Engineer: The target is an HTH lysR-type domain-containing protein from the Klebsiella/Raoultella group.

Target sequence: MNKSQVEIFMLMVRDGSIHIASQRLGIVPSLITTSVCALENELGFNLITRGRNIRKVTLTEKGHAFYRLAPELLRLLNAIADIRAGIKRPGESSPPGKIISSARENTGRF

Starting nanobody sequence: EVQLVESGGGLVQPGGSLTLSCAASGFTGIPLTMAWYRQAPGKKRELVAGVLSDGSSDYMDSVKGRFTISRDNAKNSVYLQMNSLRAEDTAVYYCAARPSWSQRGLYWGQGTLVTVSS

Predicted structure:
Amino acid sequence: MNKSQVEIFMLMVRDGSIHIASQRLGIVPSLITTSVCALENELGFNLITRGRNIRKVTLTEKGHAFYRLAPELLRLLNAIADIRAGIKRPGESSPPGKIISSARENTGRF
Amino acid sequence: EVQLVESGGGLVQPGGSLTLSCAASGFTGIPLTMAWYRQAPGKKRELVAGVLSDGSSDYMDSVKGRFTISRDNAKNSVYLQMNSLRAEDTAVYYCAARPSWSQRGLYWGQGTLVTVSS
């Protein structure tokens, strides 16, 4: 699973149509379909329903669940890429990840 | 600053060939997609071909078999080899890039004119 596969899936769902996503993103429709299929194979479950007029993107139950998680997954993948590149600000973009909410420290002391 | 600079457009006879080049600068990484669009007079801008950061590429049906897109990630460049050109391929060709999911739109080049005429 890589960042591009997750990004392409998210954008396809946001646009609701593979054709609209294709034109907006500069990604030919067959590449979108191939990328989503590869992502599904790696996850071990289908994200979209197939076998009908597909002008409209329709998610499976697991597809909806994955779609809710995908933004946080992308943020983490971007943060890892920033670490690799040596960028110093990943900490301020650490969303609900857990690691750290030691903010209970009282700053009035000292 | 992000810049995309196209080159290689010109006048060519039907059945001829051209290679378009696009050099990208100012990106902090390898863009998610690079693509060529074209806009013929009086028509909407349309996607022609695209290539992903992993090198996967494909083409809209109107150009499949005649055009080849390729990408050099080390130079952040994308190329469009156009063969068997037809009058209907006459358009301004635009290079475009999408750096990531968070980017709301594409970055665009200035365009390069391709004219296919006898």

Analyst: All structures and outcomes here are computed predictions, not experimental measurements.

Engineer: Numbering each chain sequentially, the first swap is the binder's tryptophan 101 to tyrosine, in CDR3. What happens?

Analyst: Trp101 rests against the target's Glu7, Met10, Leu11 and Leu74, with a backbone hydrogen bond to Glu7. Predicted affinity is about the same, so the starting design remains the template, the best so far and the basis for the next candidate. Tyrosine keeps those contacts, suggesting that either ring can cover this largely hydrophobic patch.

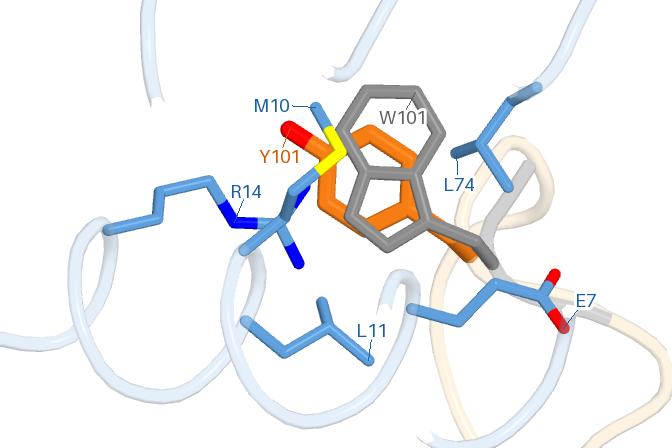
Tryptophan 101 (gray) to tyrosine (orange), with the target's Glu7, Met10, Leu11, Arg14 and Leu74 in blue. Throughout, dashed lines are the polar contacts of just the one model drawn; the description keeps to bonds found in a majority of the models.

Engineer: What about serine 100 to aspartate, next door?

Analyst: Ser100 only grazes the target's Glu7. The swap leaves predicted affinity essentially unchanged and is not kept. Asp100 finds no lasting partner, while the binder's Leu32 and Leu52 lose contacts and its Trp101 gains some, which may balance out.

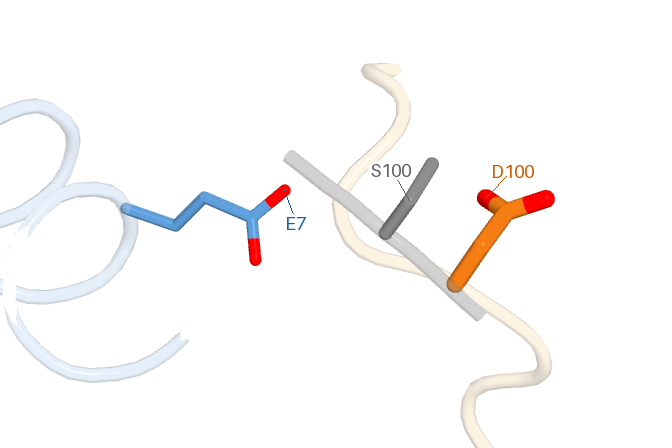
Serine 100 to aspartate, with the target's Glu7.

Engineer: And threonine 33 to aspartate, in CDR1?

Analyst: Thr33 hydrogen-bonds to the target's backbone at Leu25 and touches its Ile27. Predicted affinity decreases. No reliable pose emerges, but a carboxylate probably cannot replace threonine's hydrogen-bond donor or sit comfortably beside a hydrophobic side chain.

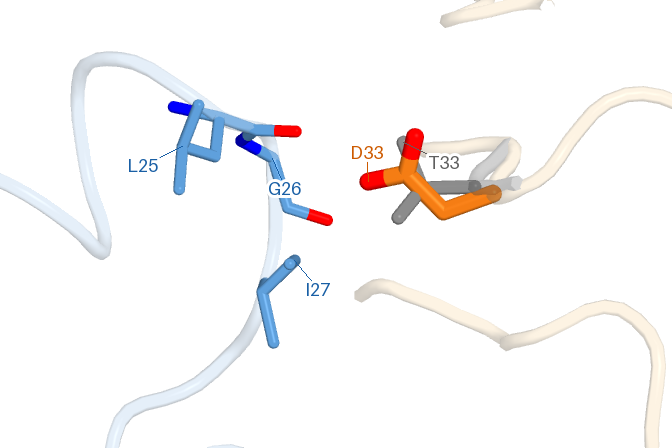
Threonine 33 to aspartate, overlaid on the template's pose, with the target's Leu25, Gly26 and Ile27.

Engineer: In CDR2, how does leucine 52 to phenylalanine fare?

Analyst: Leu52 lies against the target's Ile8 and Ile27. This candidate has lower predicted affinity, and its placement is uncertain. Both side chains are hydrophobic, so the ring's size or shape may be the difficulty.

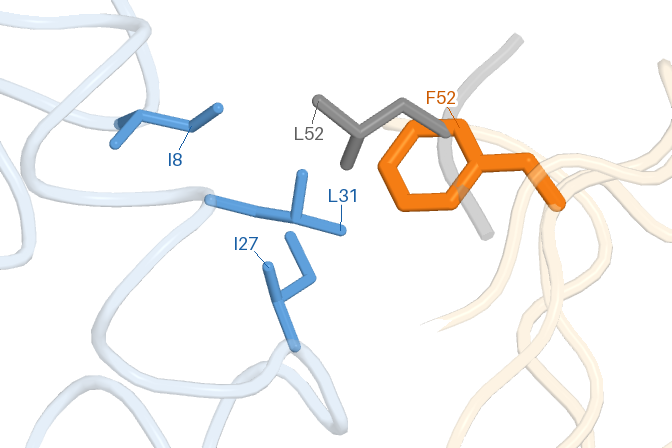
Leucine 52 to phenylalanine, with the target's Ile8, Ile27 and Leu31.

Engineer: Suppose leucine 32 to arginine and threonine 33 to tryptophan in CDR1 come with glycine 50 to methionine in CDR2.

Analyst: Leu32 touches the target's Ser4 and Glu7, Thr33 meets its Leu25 and Ile27, and Gly50 skims its Gly26, Val28 and Leu31. Predicted affinity decreases sharply, with no dependable pose. Three larger side chains could crowd the interface, though none can be blamed individually.

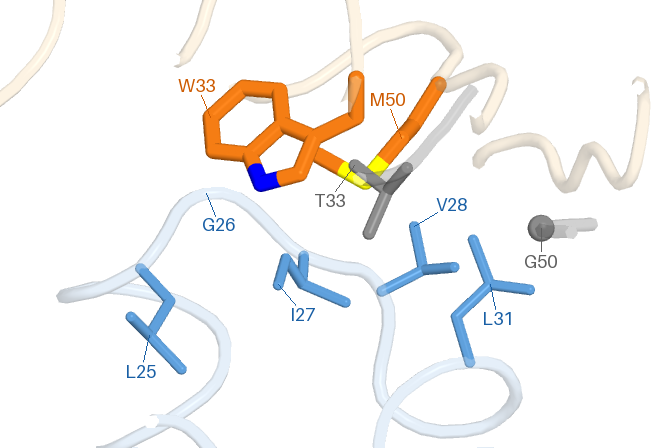
Threonine 33 to tryptophan and glycine 50 to methionine, with the target's Leu25 through Val28 and Leu31.

Engineer: What about aspartate 58 to leucine in CDR2, with arginine 98 to phenylalanine and tryptophan 101 to tyrosine in CDR3?

Analyst: Asp58 hydrogen-bonds to the target's Ser30 and touches its Val28 and Leu31. Arg98 leans on the target's Leu25, and Trp101 covers the hydrophobic patch. There is a large decrease in predicted affinity, and the binder cannot be placed reliably. Tyrosine was tolerated alone, so suspicion falls on the other two swaps or the combination.

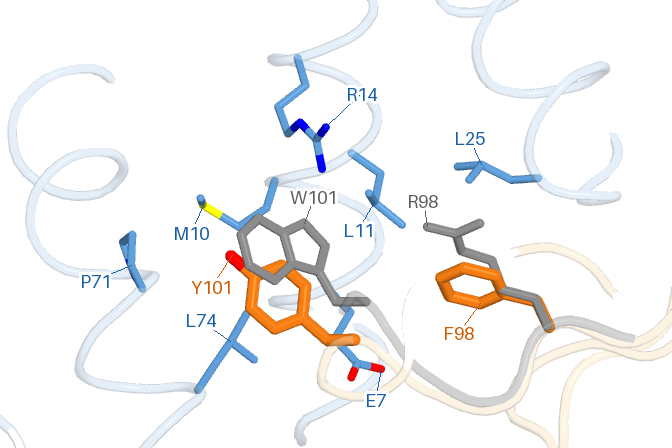
Tryptophan 101 to tyrosine and arginine 98 to phenylalanine, overlaid on the template's pose, with target residues including Glu7, Leu11, Leu25 and Leu74.

Engineer: Staying in CDR3, what does serine 100 to leucine do?

Analyst: The serine has just its glancing contact with the target's Glu7. Predicted affinity holds about level, and the template stays. Leu100 reaches the target's Lys3 and Glu7, and the binder's Arg98 forms a salt bridge with that glutamate. However, Trp101 leaves the target's Met10 and Leu11, perhaps cancelling the gain.

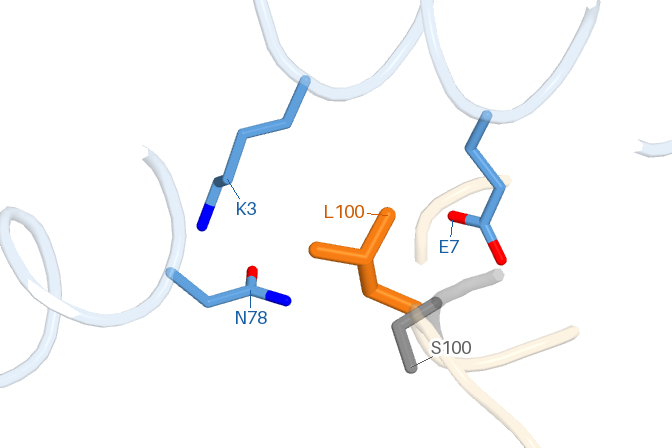
Serine 100 to leucine, with the target's Lys3, Glu7 and Asn78.

Engineer: And tryptophan 101 to asparagine?

Analyst: That removes the ring covering the target's Glu7, Met10, Leu11 and Leu74. Predicted affinity increases, making this candidate the template. Asn101 hydrogen-bonds to the target's Asn78 instead, and the binder's Arg98 has a salt bridge to Glu7. The loop may have found another arrangement, though the contacts do not explain why it outweighs the lost packing.

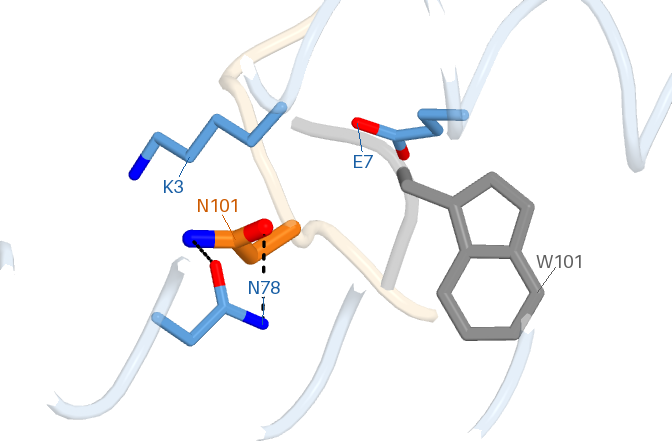
Tryptophan 101 to asparagine, with the earlier binder overlaid on the new pose beside the target's Lys3, Glu7 and Asn78.

Engineer: Next come arginine 98 to leucine, asparagine 101 to tryptophan and serine 102 to arginine, all in CDR3. What follows?

Analyst: Beforehand, Arg98 engages the target's Glu7 and Leu25, Asn101 bonds to its Asn78, and Ser102 has no consistent partner. Together the swaps increase predicted affinity, and all three enter the template.

Leu98 sits against the target's Leu25. Trp101 regains the hydrophobic patch and makes backbone hydrogen bonds to the target's Glu7 and Arg14, while Arg102 just brushes that arginine. The binder's Asp54 also gains a hydrogen bond to the target's Asn2. Leucine and tryptophan may suit this nonpolar surface as a pair, but no swap can take sole credit.

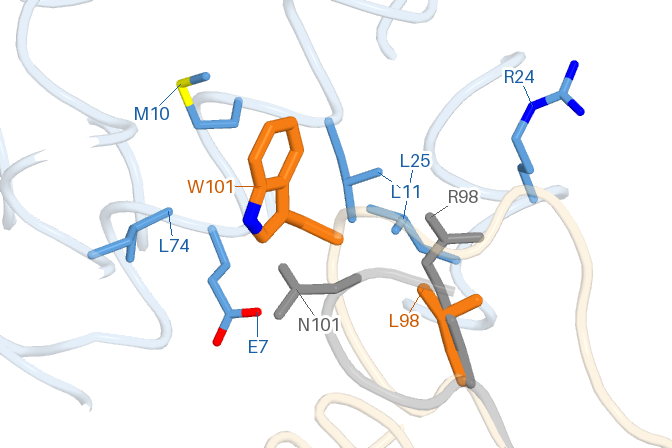
Asparagine 101 to tryptophan and arginine 98 to leucine, with the earlier binder overlaid on the new pose near the target's Glu7, Met10, Leu11, Leu25 and Leu74.

Engineer: Further along CDR3, how about leucine 106 to proline?

Analyst: Leu106 touches the target's Arg24. Predicted affinity decreases, so leucine stays. Pro106 contacts the target's Leu25 instead, and its ring may restrict the loop's backbone unfavorably.

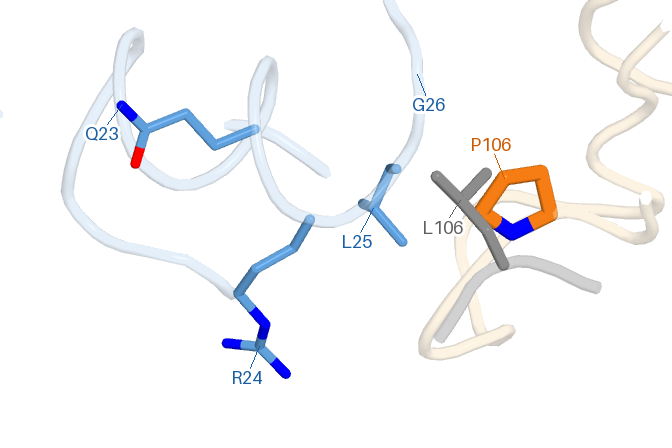
Leucine 106 to proline, with the target's Gln23, Arg24, Leu25 and Gly26.

Engineer: What comes of aspartate 54 to methionine, in CDR2?

Analyst: Asp54 makes that hydrogen bond to the target's Asn2. Replacing it brings a steep decrease in predicted affinity. Met54 merely skims the target's Ser4, and although the binder's Arg104 picks up contact with the target's Arg14, the lost polar pairing seems to matter more.

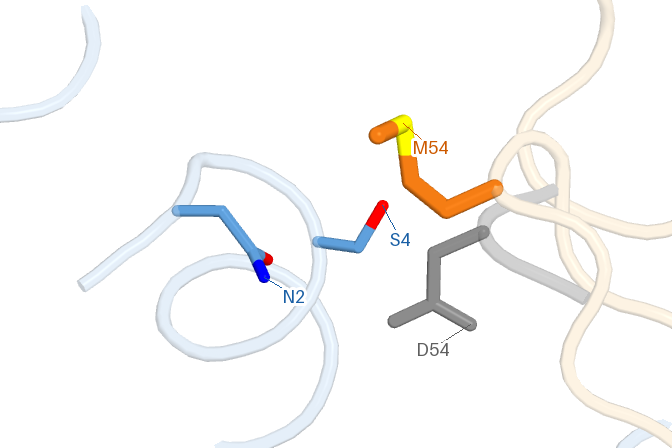
Aspartate 54 to methionine, with the target's Asn2 and Ser4.

Engineer: And tyrosine 59 to glutamate, also in CDR2?

Analyst: Tyr59 hardly reaches the target's Val28. Predicted affinity increases, and Glu59 joins the template. It is just as peripheral as the tyrosine. Elsewhere, the binder's Met60 gains contact with the target's Pro29, and the binder's Ser53 loses a hydrogen bond to the target's Ser4. These changes do not clearly explain the improvement.

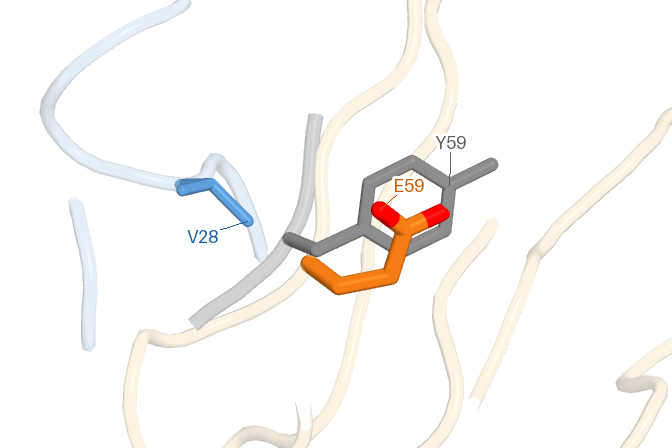
Tyrosine 59 to glutamate, with the target's Val28.

Engineer: Beside it, what does aspartate 58 to valine do?

Analyst: Asp58 lies against the target's Val28 and Leu31 while hydrogen-bonding to its Ser30. Predicted affinity decreases greatly. Valine keeps the packing but cannot make the bond. The binder shifts, its Ala35 leaves the target's Gly26, and its framework Tyr37 loses hydrogen bonds to the target's backbone at Gln23 and Gly26. The aspartate probably helps hold this whole face in register.

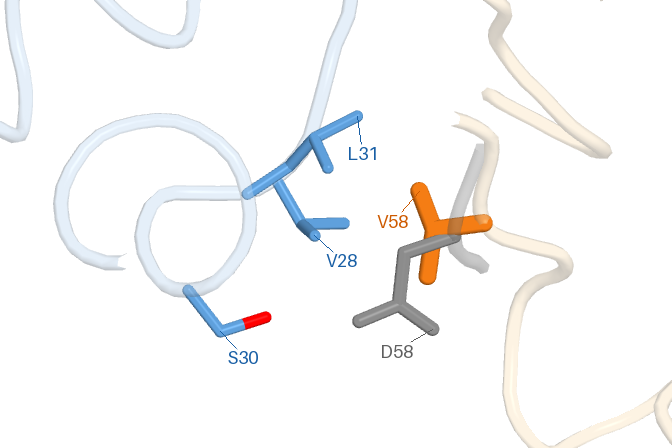
Aspartate 58 to valine, with the target's Val28, Ser30 and Leu31.

Engineer: How does leucine 98 to lysine fare in CDR3?

Analyst: Leu98 rests on the target's Leu25. The candidate shows a large decrease in predicted affinity. Lysine still reaches Leu25, but the pose moves, and Trp101 loses its bond to the target's Arg14 and a contact with its Pro71. A charge may be awkward beside this nonpolar surface, although earlier templates accommodate arginine here.

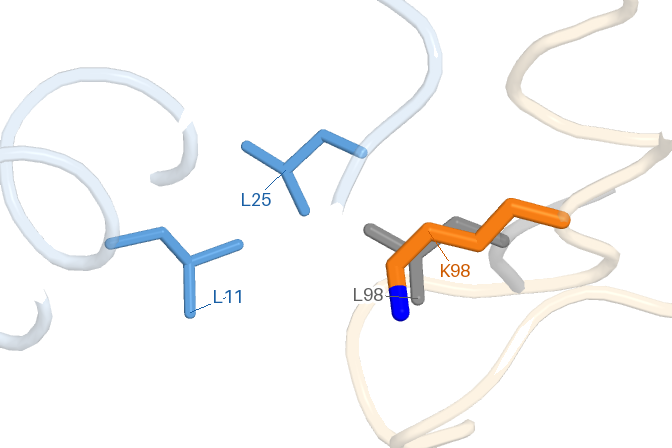
Leucine 98 to lysine, with the target's Leu11 and Leu25.

Engineer: What about leucine 32 to histidine, in CDR1?

Analyst: In this template, Leu32 touches the target's Ser4, Glu7 and Ile8. The swap decreases predicted affinity. His32 makes no lasting contact, the binder repositions, and Trp101 loses its bond to the target's Glu7 and its contact with Met10, while gaining others. The more polar ring probably fits this helix face less well.

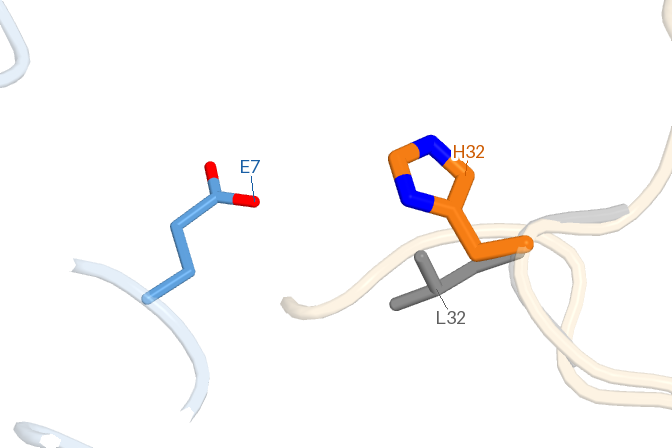
Leucine 32 to histidine, with the earlier binder overlaid on the new pose beside the target's Glu7.

Engineer: And glutamate 59 to aspartate, in CDR2?

Analyst: Glu59 only brushes the target's Val28. Predicted affinity scarcely moves, so the template keeps glutamate. Aspartate makes the same faint contact, suggesting that the acid's length matters little here.

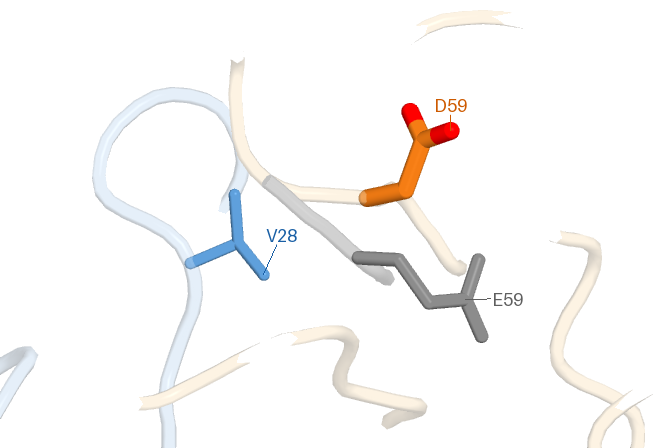
Glutamate 59 to aspartate, with the target's Val28.

Engineer: What happens with tryptophan 101 to methionine?

Analyst: Trp101 now covers the target's Glu7, Met10, Leu11, Pro71 and Leu74, with backbone hydrogen bonds to Glu7 and Arg14. Predicted affinity decreases steeply. Methionine retains most of the packing but loses Pro71 and both bonds. The pose changes, and the binder's Gln103 and Arg104 lose backbone hydrogen bonds to the target's Arg14 and Arg24. A broad ring may brace this arrangement of CDR3 better than a flexible chain does. Asparagine's earlier gain involved a different template and a different partner.

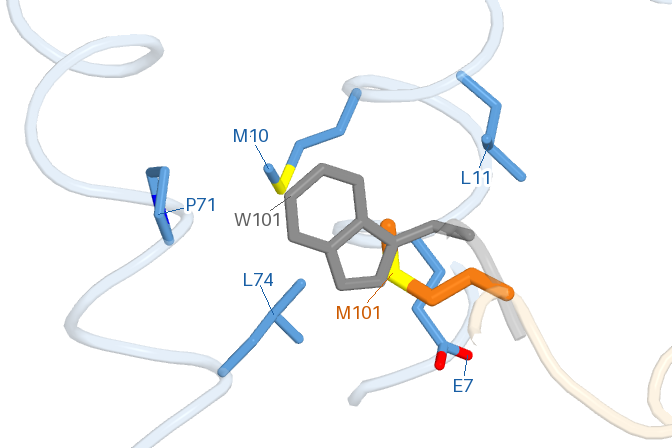
Tryptophan 101 to methionine, with the target's Glu7, Met10, Leu11, Pro71 and Leu74.

Engineer: Which candidate ranks highest overall?

Analyst: It is the template carrying tyrosine 59 to glutamate, arginine 98 to leucine and serine 102 to arginine. Its predicted affinity is far above the starting design's, and its interface is modelled with confidence.

Final sequence: EVQLVESGGGLVQPGGSLTLSCAASGFTGIPLTMAWYRQAPGKKRELVAGVLSDGSSDEMDSVKGRFTISRDNAKNSVYLQMNSLRAEDTAVYYCAALPSWRQRGLYWGQGTLVTVSS

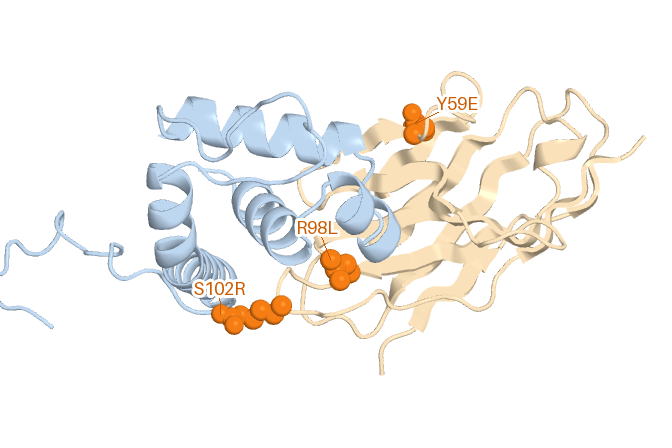
The final complex, with the target pale blue, the binder pale orange and the side chains that differ from the start as orange spheres.

Engineer: What does this target want from a binder?

Analyst: The predictions favor nonpolar side chains against the target's helices: the binder's Leu32 and Leu52 around Ile8, Leu98 on Leu25, and Trp101 over Met10, Leu11 and Leu74. Position 101 depends on context, since tyrosine is neutral and asparagine beneficial in the starting design.

They also favor well-placed polar groups. The binder's Thr33 and Tyr37 bond to the target's backbone between Gln23 and Gly26, Asp54 to its Asn2 and Ser4, and Asp58 to its Ser30. The binder's Ala35, Leu47 and Met60 cover the target's Gly26 to Pro29 stretch, though no candidate varies them. At the edge, either acid suits binder position 59, and position 100 tolerates both swaps tried.

The predictions argue against hydrophobic replacements for Asp54 or Asp58, aspartate at 33, lysine at 98, histidine at 32, phenylalanine at 52, methionine at 101, proline at 106, and enlarging 32, 33 and 50 together.